Interviewer: A lysine on a helical face of our target, a polymerase nucleotidyl transferase domain-containing protein from Candidatus Glassbacteria, meets a tryptophan and two aspartates from the binder, a nanobody. Both chains are numbered sequentially.

The target is: MDNRIKRVLAELKVKLTQQYGARLQGVYLFGSYARNEADEESDVDILVVLDRVESYSEAINRSSEAISEISLKYGLTISRVFSTDKQWREDPTLFFLNVREEAIPV

The starting nanobody is: QVQLVESGGALVQPGGSLRLSCAASGFTSDILVDRWYRQAPGKEREWVAGMIADDGDTSYEDSVKGRFTISRDDARNTVYLQMNSLKPEDTAVYYCNVWDDEDYWGQGTQVTVSS

Structure prediction before any mutation:
Amino acid sequence: MDNRIKRVLAELKVKLTQQYGARLQGVYLFGSYARNEADEESDVDILVVLDRVESYSEAINRSSEAISEISLKYGLTISRVFSTDKQWREDPTLFFLNVREEAIPV
Amino acid sequence: QVQLVESGGALVQPGGSLRLSCAASGFTSDILVDRWYRQAPGKEREWVAGMIADDGDTSYEDSVKGRFTISRDDARNTVYLQMNSLKPEDTAVYYCNVWDDEDYWGQGTQVTVSS
């Protein structure tokens, strides 16, 4: 994995851990960076696993400042998807089947 | 071969201090993410502190802020966790973690805070 991306993921994990505290169950890299297929225009795709997601928009809003700060600092786009631990482990949709096959824990 | 070895865990009274060490070997990357986790009996492993070796940026779980300090001695490839003002709720097995594309874990060191 490229050193710039490692730094991005390290900073993301720190910021998200601070924002969500005990709610944060995991952070996973997926998509083209996880498959080693990314180019300069690829998003950094992360799955943020929380103990619960009662409001998807609240989860988005809570992380927006941290995501924007890191995205600006490194000149790249960070795309985030939220799920519960149950969805991460058990959701049978194609999205989660694919993410579980390629995900790199952060 | 990558190896992490924790040390420094002990039985200590509330208000006491301990310094944990994590000796690392076998890493070749210039950018490592160093972390400490802990696991109390019957609980999930939880993150305690982290730092990026490249720039020394540190962060802490809220309940340990101001009491715990993570640091690194690059010459010795060793990560420390200085724990001050220890409380009974800090009782746990403490794990050293290094992330370098994947997670590497030590075997853990027991910290017990009891009168």

What holds them together?

Designer: That lysine is the target's Lys6. It forms salt bridges with Asp100 and Asp101 in the nanobody's CDR3 loop, while Trp99 rests against it and the target's Leu9 and Val106. The nanobody's Val33 and Ile52 cover the target's Ala10. All the structures and binding outcomes here come from computation, and none is a measurement.

Interviewer: What does the mutation D55T do to the strength of the complex?

Designer: It greatly weakens it, by prediction. Asp55, in CDR2, sits near the target's Glu11, so removing its charge might seem helpful. Yet the variant has no reliable pose, which the contacts don't explain.

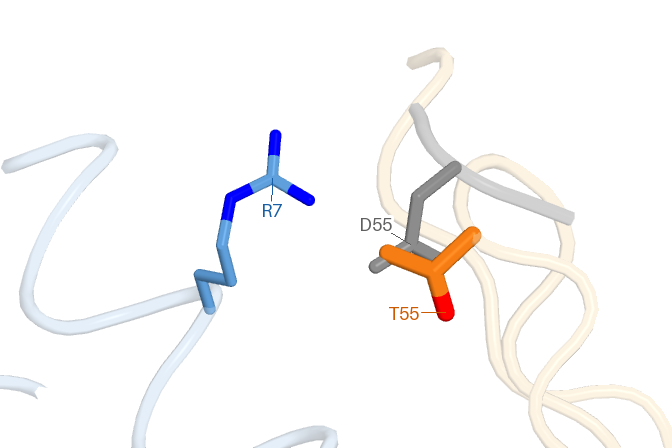
D55T near the target's Arg7, with the old side chain gray, the new one orange and target residues blue. In every panel, a dashed line is a polar contact in that particular model; the text follows the consensus of the predictions, so the two can differ.

Interviewer: D54Q+D101N: keep or toss, binding-wise?

Designer: Toss; predicted binding is far worse. Asp54 pairs with the target's Arg7 and Asp101 with Lys6. Neutral amides cannot form those salt bridges, which may be why no convincing pose emerges.

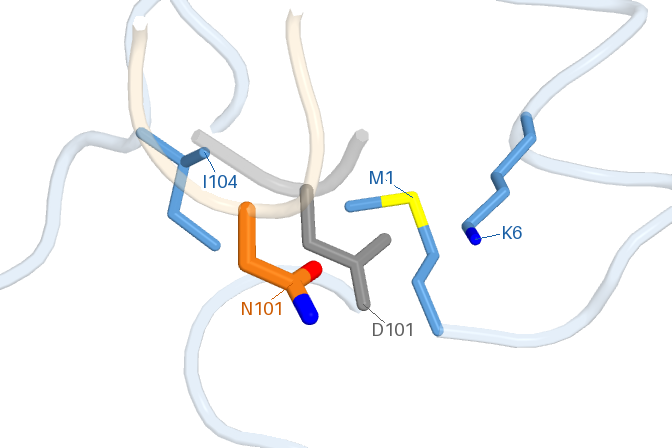
D101N laid onto the earlier pose, with the target's Met1, Lys6 and Ile104.

Interviewer: Does I52Q+D100N make this a weaker binder?

Designer: Yes, a much weaker one in the model, with no dependable placement. Ile52 in CDR2 lies against the target's Ala10 and Glu11, and Asp100 pairs with Lys6. One mutation makes a greasy contact polar and the other removes a charge; either could be responsible.

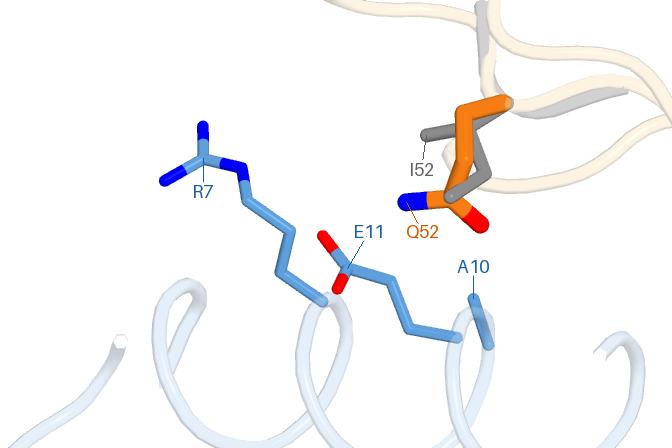
I52Q laid onto the earlier pose, with the target's Arg7, Ala10 and Glu11.

Interviewer: Does I31F+D100K compromise recognition of the target?

Designer: Yes, predicted recognition suffers badly, and the pose is uncertain. Phenylalanine adds bulk where CDR1's Ile31 meets the target's Asn3, and lysine puts a positive charge where Asp100 attracts Lys6. Repulsion is plausible, but the mutations aren't separated.

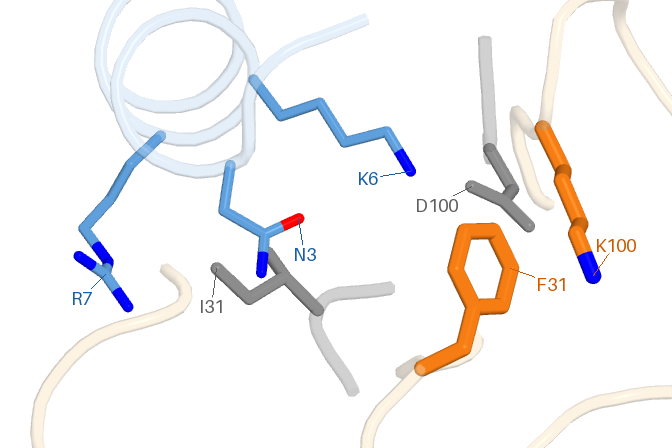
I31F+D100K laid onto the earlier pose, with the target's Asn3, Lys6 and Arg7.

Interviewer: What's the effect of I52S on binding?

Designer: Negative, and strongly so in the prediction. No trustworthy pose remains. Serine is small and polar, so I infer that the nanobody needs the nonpolar cover Ile52 gives the target's Ala10 and Glu11.

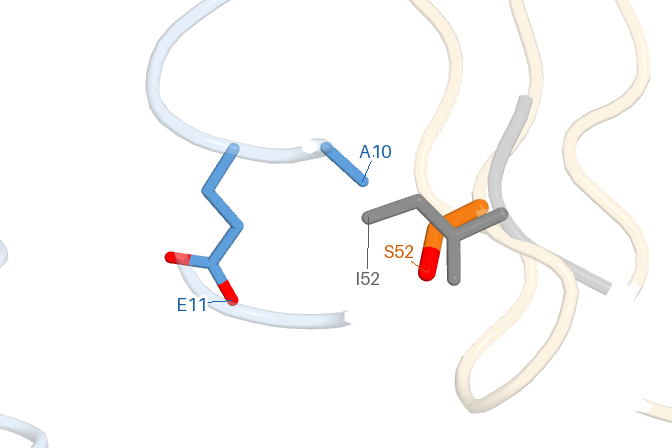
I52S laid onto the earlier pose, with the target's Ala10 and Glu11.

Interviewer: What does S59D do to the complex?

Designer: It sharply weakens the modelled complex. Ser59, in CDR2, sits against the target's Gln18, and with aspartate the model cannot settle on a pose. A charged group may be costly to fit there.

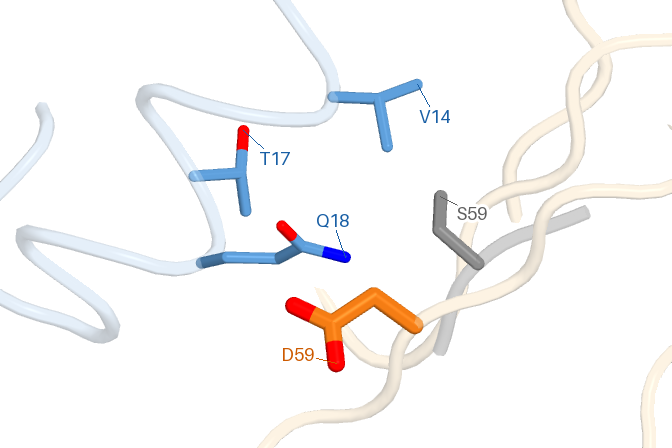
S59D with the target's Val14, Thr17 and Gln18.

Interviewer: D54L+S59G: keep or toss?

Designer: Toss; expected binding falls steeply, and the placement is unreliable. Leucine cannot replace Asp54's salt bridge to the target's Arg7, and glycine removes the side chain that meets Gln18. Both losses could matter.

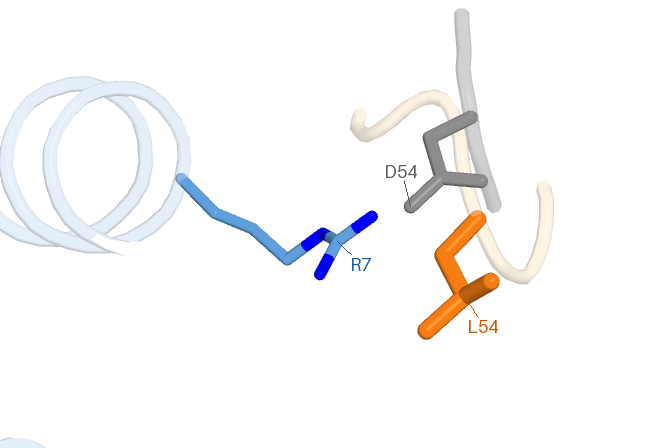
D54L laid onto the earlier pose, with the target's Arg7.

Interviewer: Can you tell me whether D103P makes a weaker binder?

Designer: Yes, it is predicted to be weaker, with no secure pose. Asp103 in CDR3 only grazes the target's Pro105, so lost contact explains little. Proline restricts the backbone and might disturb the loop carrying Trp99.

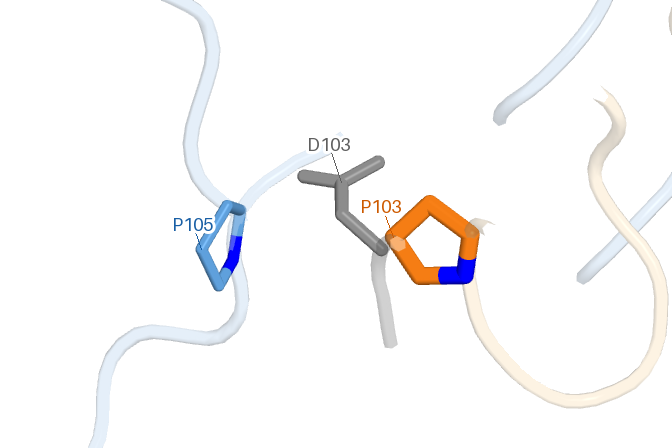
D103P with the target's Pro105.

Interviewer: Does D34N compromise recognition?

Designer: No, predicted recognition improves, and this variant becomes the running best. Neither aspartate nor asparagine at this CDR1 position holds a steady contact with the target. Elsewhere, Asp55 no longer sits close to the target's Glu11, but Asp101 loses its salt bridge to Lys6. The benefit is probably indirect, perhaps through how the loops sit.

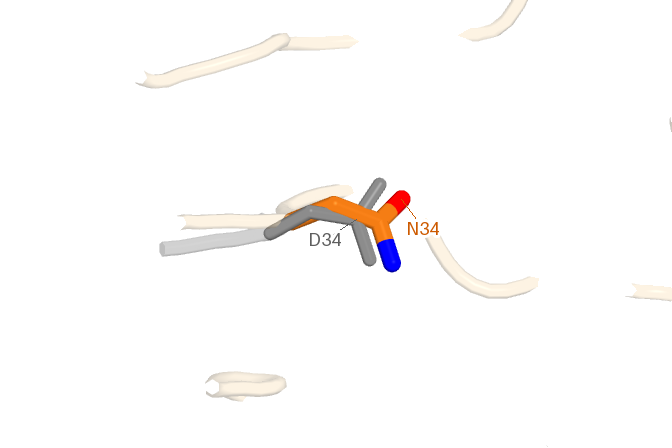
D34N, with no target residue close enough to be drawn.

Interviewer: What's the effect of L32V+R35N?

Designer: Negative, by prediction, against the new running best. In CDR1, Leu32 lies on the target's Asn3 and Lys6, while Arg35 is near the like-charged Lys13. The pose shifts: Val32 meets Arg7 and Ala10 instead, and Asn35 just brushes Val14. The nanobody's Ile52 leaves Ala10, and its Asp55 returns toward Glu11. Any relief from removing the arginine seems outweighed.

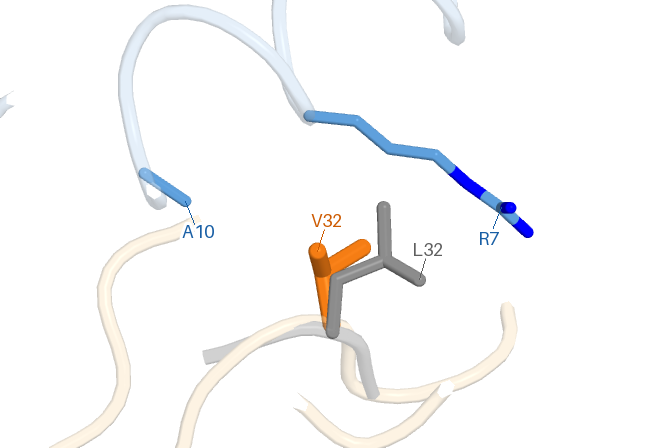
L32V with the old binder laid onto the new pose, beside the target's Arg7 and Ala10.

Interviewer: How does D54N affect the strength of the complex?

Designer: It weakens it greatly in the model, leaving no credible pose. Asp54 only lightly touches the target's Arg7 in the running best. Still, asparagine keeps nearly the same shape and drops the charge, which suggests that attraction to Arg7 matters.

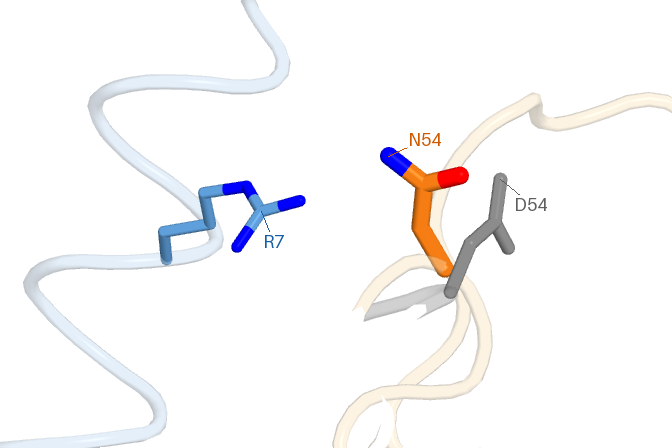
D54N laid onto the earlier pose, with the target's Arg7.

Interviewer: Keep or toss L32D?

Designer: Toss; computed binding worsens. Aspartate might look like a partner for the target's Lys6, but it hardly reaches it and gives up leucine's packing on Asn3 and Lys6. The nanobody's Asp55 also comes near Glu11 again. This spot appears to prefer nonpolar bulk to another charge.

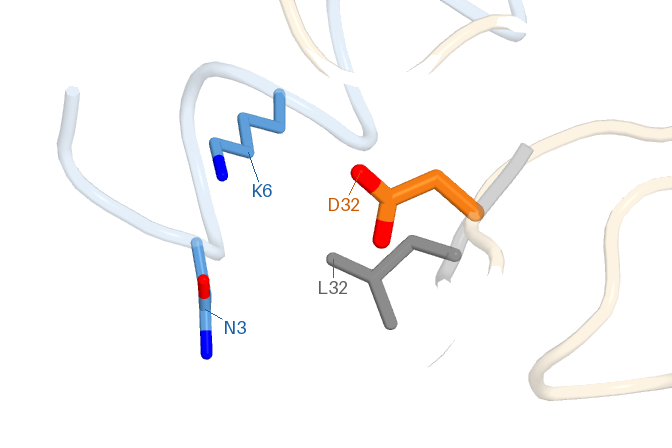
L32D with the target's Asn3 and Lys6.

Interviewer: Is the nanobody a weaker binder with V33M+D57Y?

Designer: Yes, far weaker as modelled, and its position is uncertain. Val33 in CDR1 sits on the target's Ala10, and Asp57 in CDR2 is near the like-charged Glu11. Tyrosine removes that charge, but both replacements are larger, and either might crowd the interface.

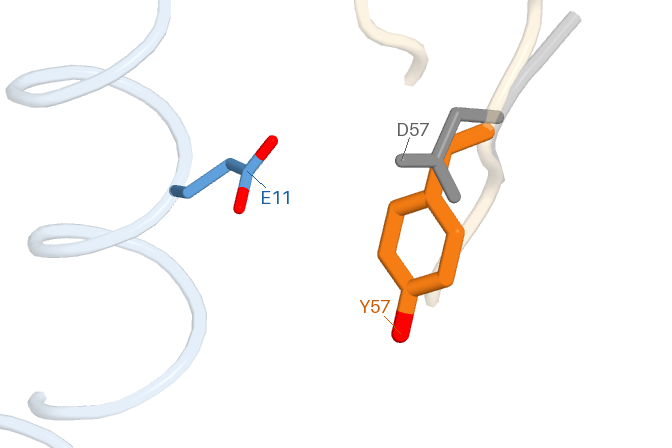
D57Y laid onto the earlier pose, with the target's Glu11.

Interviewer: Does A53S+D103N compromise recognition of the target?

Designer: No, recognition is predicted to improve, and both mutations join D34N in the running best. Position 53 in CDR2 has no lasting target contact before or after. Asp103 has none either at this stage, whereas Asn103 lightly touches the target's Pro105 and Val106. A neutral amide may suit those nonpolar neighbors, but such faint contacts can't assign the credit.

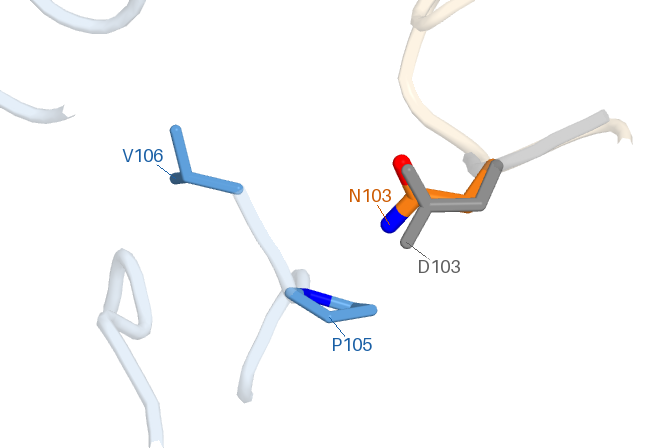
D103N with the target's Pro105 and Val106.

Interviewer: And the effect of D54E+S59D?

Designer: Negative; the predicted loss is large, with no clear pose. In the running best, Asp54 lies against the target's Arg7 and forms a salt bridge, while Ser59 rests on Val14. Glutamate keeps the charge but lengthens the reach, and Asp59 puts a charge by a nonpolar side chain. S59D is already damaging alone in the starting design, so this says little about glutamate.

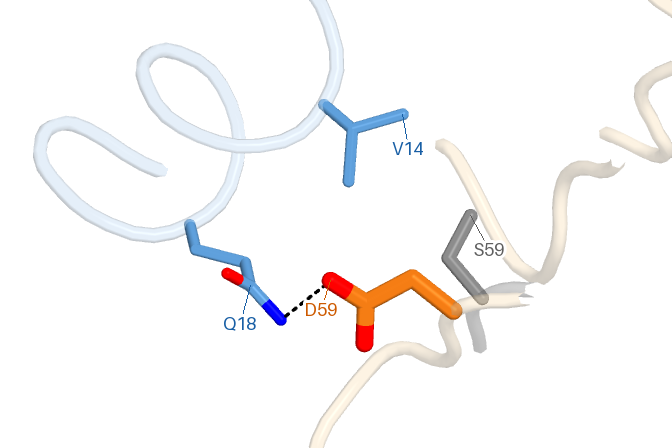
S59D with the target's Val14 and Gln18.

Interviewer: What does I52L+S59G do to the strength of the complex?

Designer: It weakens it a great deal, the model says. Ile52 covers the target's Arg7 and Ala10, whereas leucine meets Arg7 and Glu11 and leaves Ala10. Gly59 only skims Val14 and Gln18. Side-chain shape may matter at 52, though the loss of serine could also account for the result.

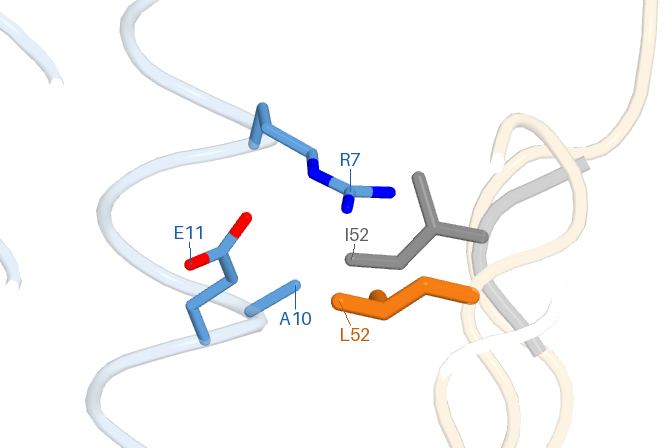
I52L with the target's Arg7, Ala10 and Glu11.

Interviewer: R35A+I52M: keep or toss?

Designer: Toss; predicted binding is much worse. Ala35 removes the positive charge near the target's Lys13 but makes no stable contact. Met52 trades Arg7 for Glu11 and Val14 while keeping Ala10. The nanobody's Val33 gains Lys13 and Val14, its framework Trp47 loses Val14 and gains Gln18, and its Trp99 loses Met1. The new contacts apparently fail to replace the old fit.

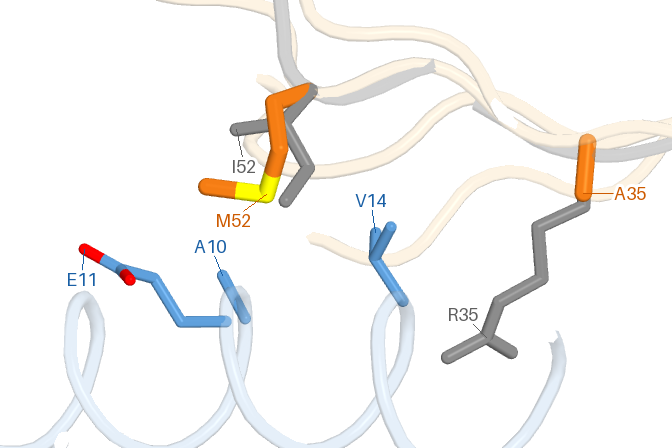
R35A+I52M with the old binder laid onto the new pose, beside the target's Ala10, Glu11 and Val14.

Interviewer: Would you tell me whether D55T+D101E makes a weaker binder?

Designer: Not weaker; stronger, in fact, by prediction, so both enter the running best. Asp101 only rests on the target's Met1. The longer glutamate keeps that contact, hydrogen-bonds to Met1's backbone and lies against Lys6, although the nanobody's Trp99 loses Met1. Thr55 brushes Arg7, where Asp55 has no steady contact. Extra reach at 101 is a plausible cause, but it isn't isolated. D55T alone is strongly unfavorable in the starting design, so its effect seems to depend on the surrounding sequence.

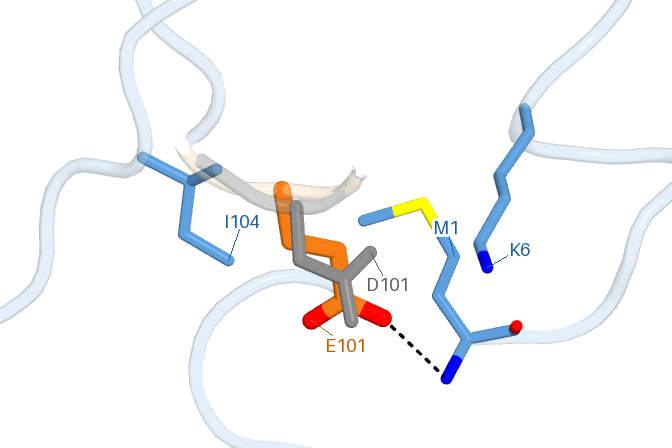
D101E with the target's Met1, Lys6 and Ile104.

Interviewer: Does E101D+N103D compromise recognition?

Designer: Yes, severely in the prediction, and no firm pose survives. Restoring both aspartates shortens the side chain that reaches the target's Met1 and Lys6, and returns a charge beside Pro105 and Val106. Asn34, Ser53 and Thr55 are not enough by themselves, so at least one of Glu101 and Asn103 matters here.

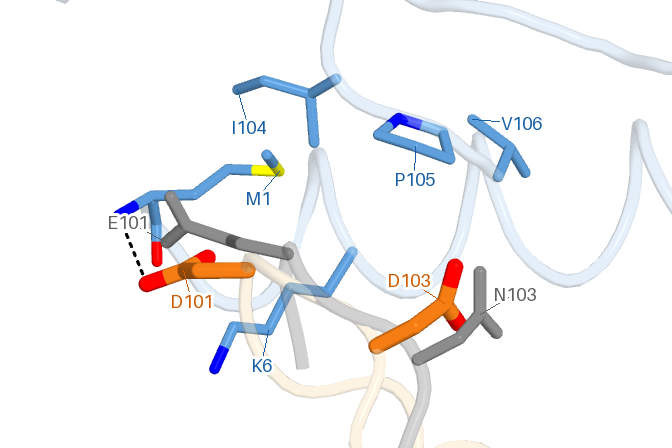
E101D+N103D with the target's Met1, Lys6, Ile104, Pro105 and Val106.

Interviewer: Which design is best overall?

Designer: The one carrying D34N+A53S+D55T+D101E+D103N. Its predicted binding is far better than the starting design's, and the model is confident about its interface.

Its sequence is: QVQLVESGGALVQPGGSLRLSCAASGFTSDILVNRWYRQAPGKEREWVAGMISDTGDTSYEDSVKGRFTISRDDARNTVYLQMNSLKPEDTAVYYCNVWDEENYWGQGTQVTVSS

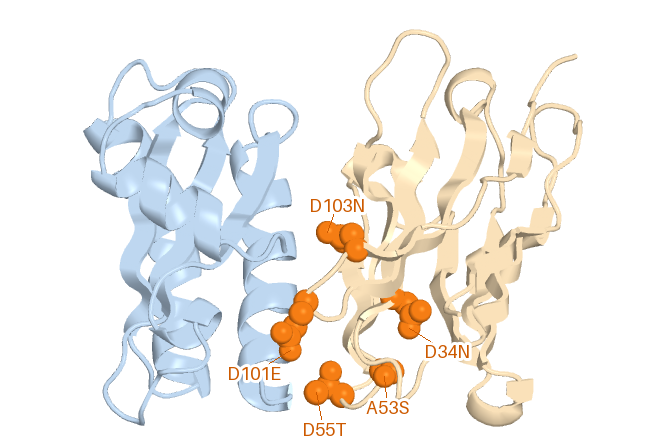
The final complex, with the target pale blue, the binder pale orange and the side chains that differ from the start as orange spheres.

Interviewer: What does this target want from a binder?

Designer: The predictions favor acidic partners for its Lys6 and Arg7, surrounded by close packing. The nanobody's Asp54 pairs with Arg7 and Asp100 with Lys6, while Glu101 reaches Lys6 and Met1's backbone. Trp99, which is never varied, lies on Lys6, Leu9 and Val106 and hydrogen-bonds to Pro105's backbone.

Along the helical face, they favor nonpolar side chains: Leu32 on the target's Asn3 and Lys6, Val33 on Ala10, Ile52 on Arg7 and Ala10, and Trp47 on Val14 and Thr17. A small, neutral Ser59 suits Val14. Away from the main contacts, they favor asparagine at 34, and the best design is also neutral at 55 and 103, though those gains come in pairs of mutations.

They argue against neutralizing Asp54, making position 52 small and polar, placing aspartate at 32 or 59, and putting proline at 103. Nor is every like-charge pair worth removing: the nanobody's Arg35 and Asp57 remain near the target's Lys13 and Glu11, and each variant replacing one, always alongside another mutation, is predicted to bind worse.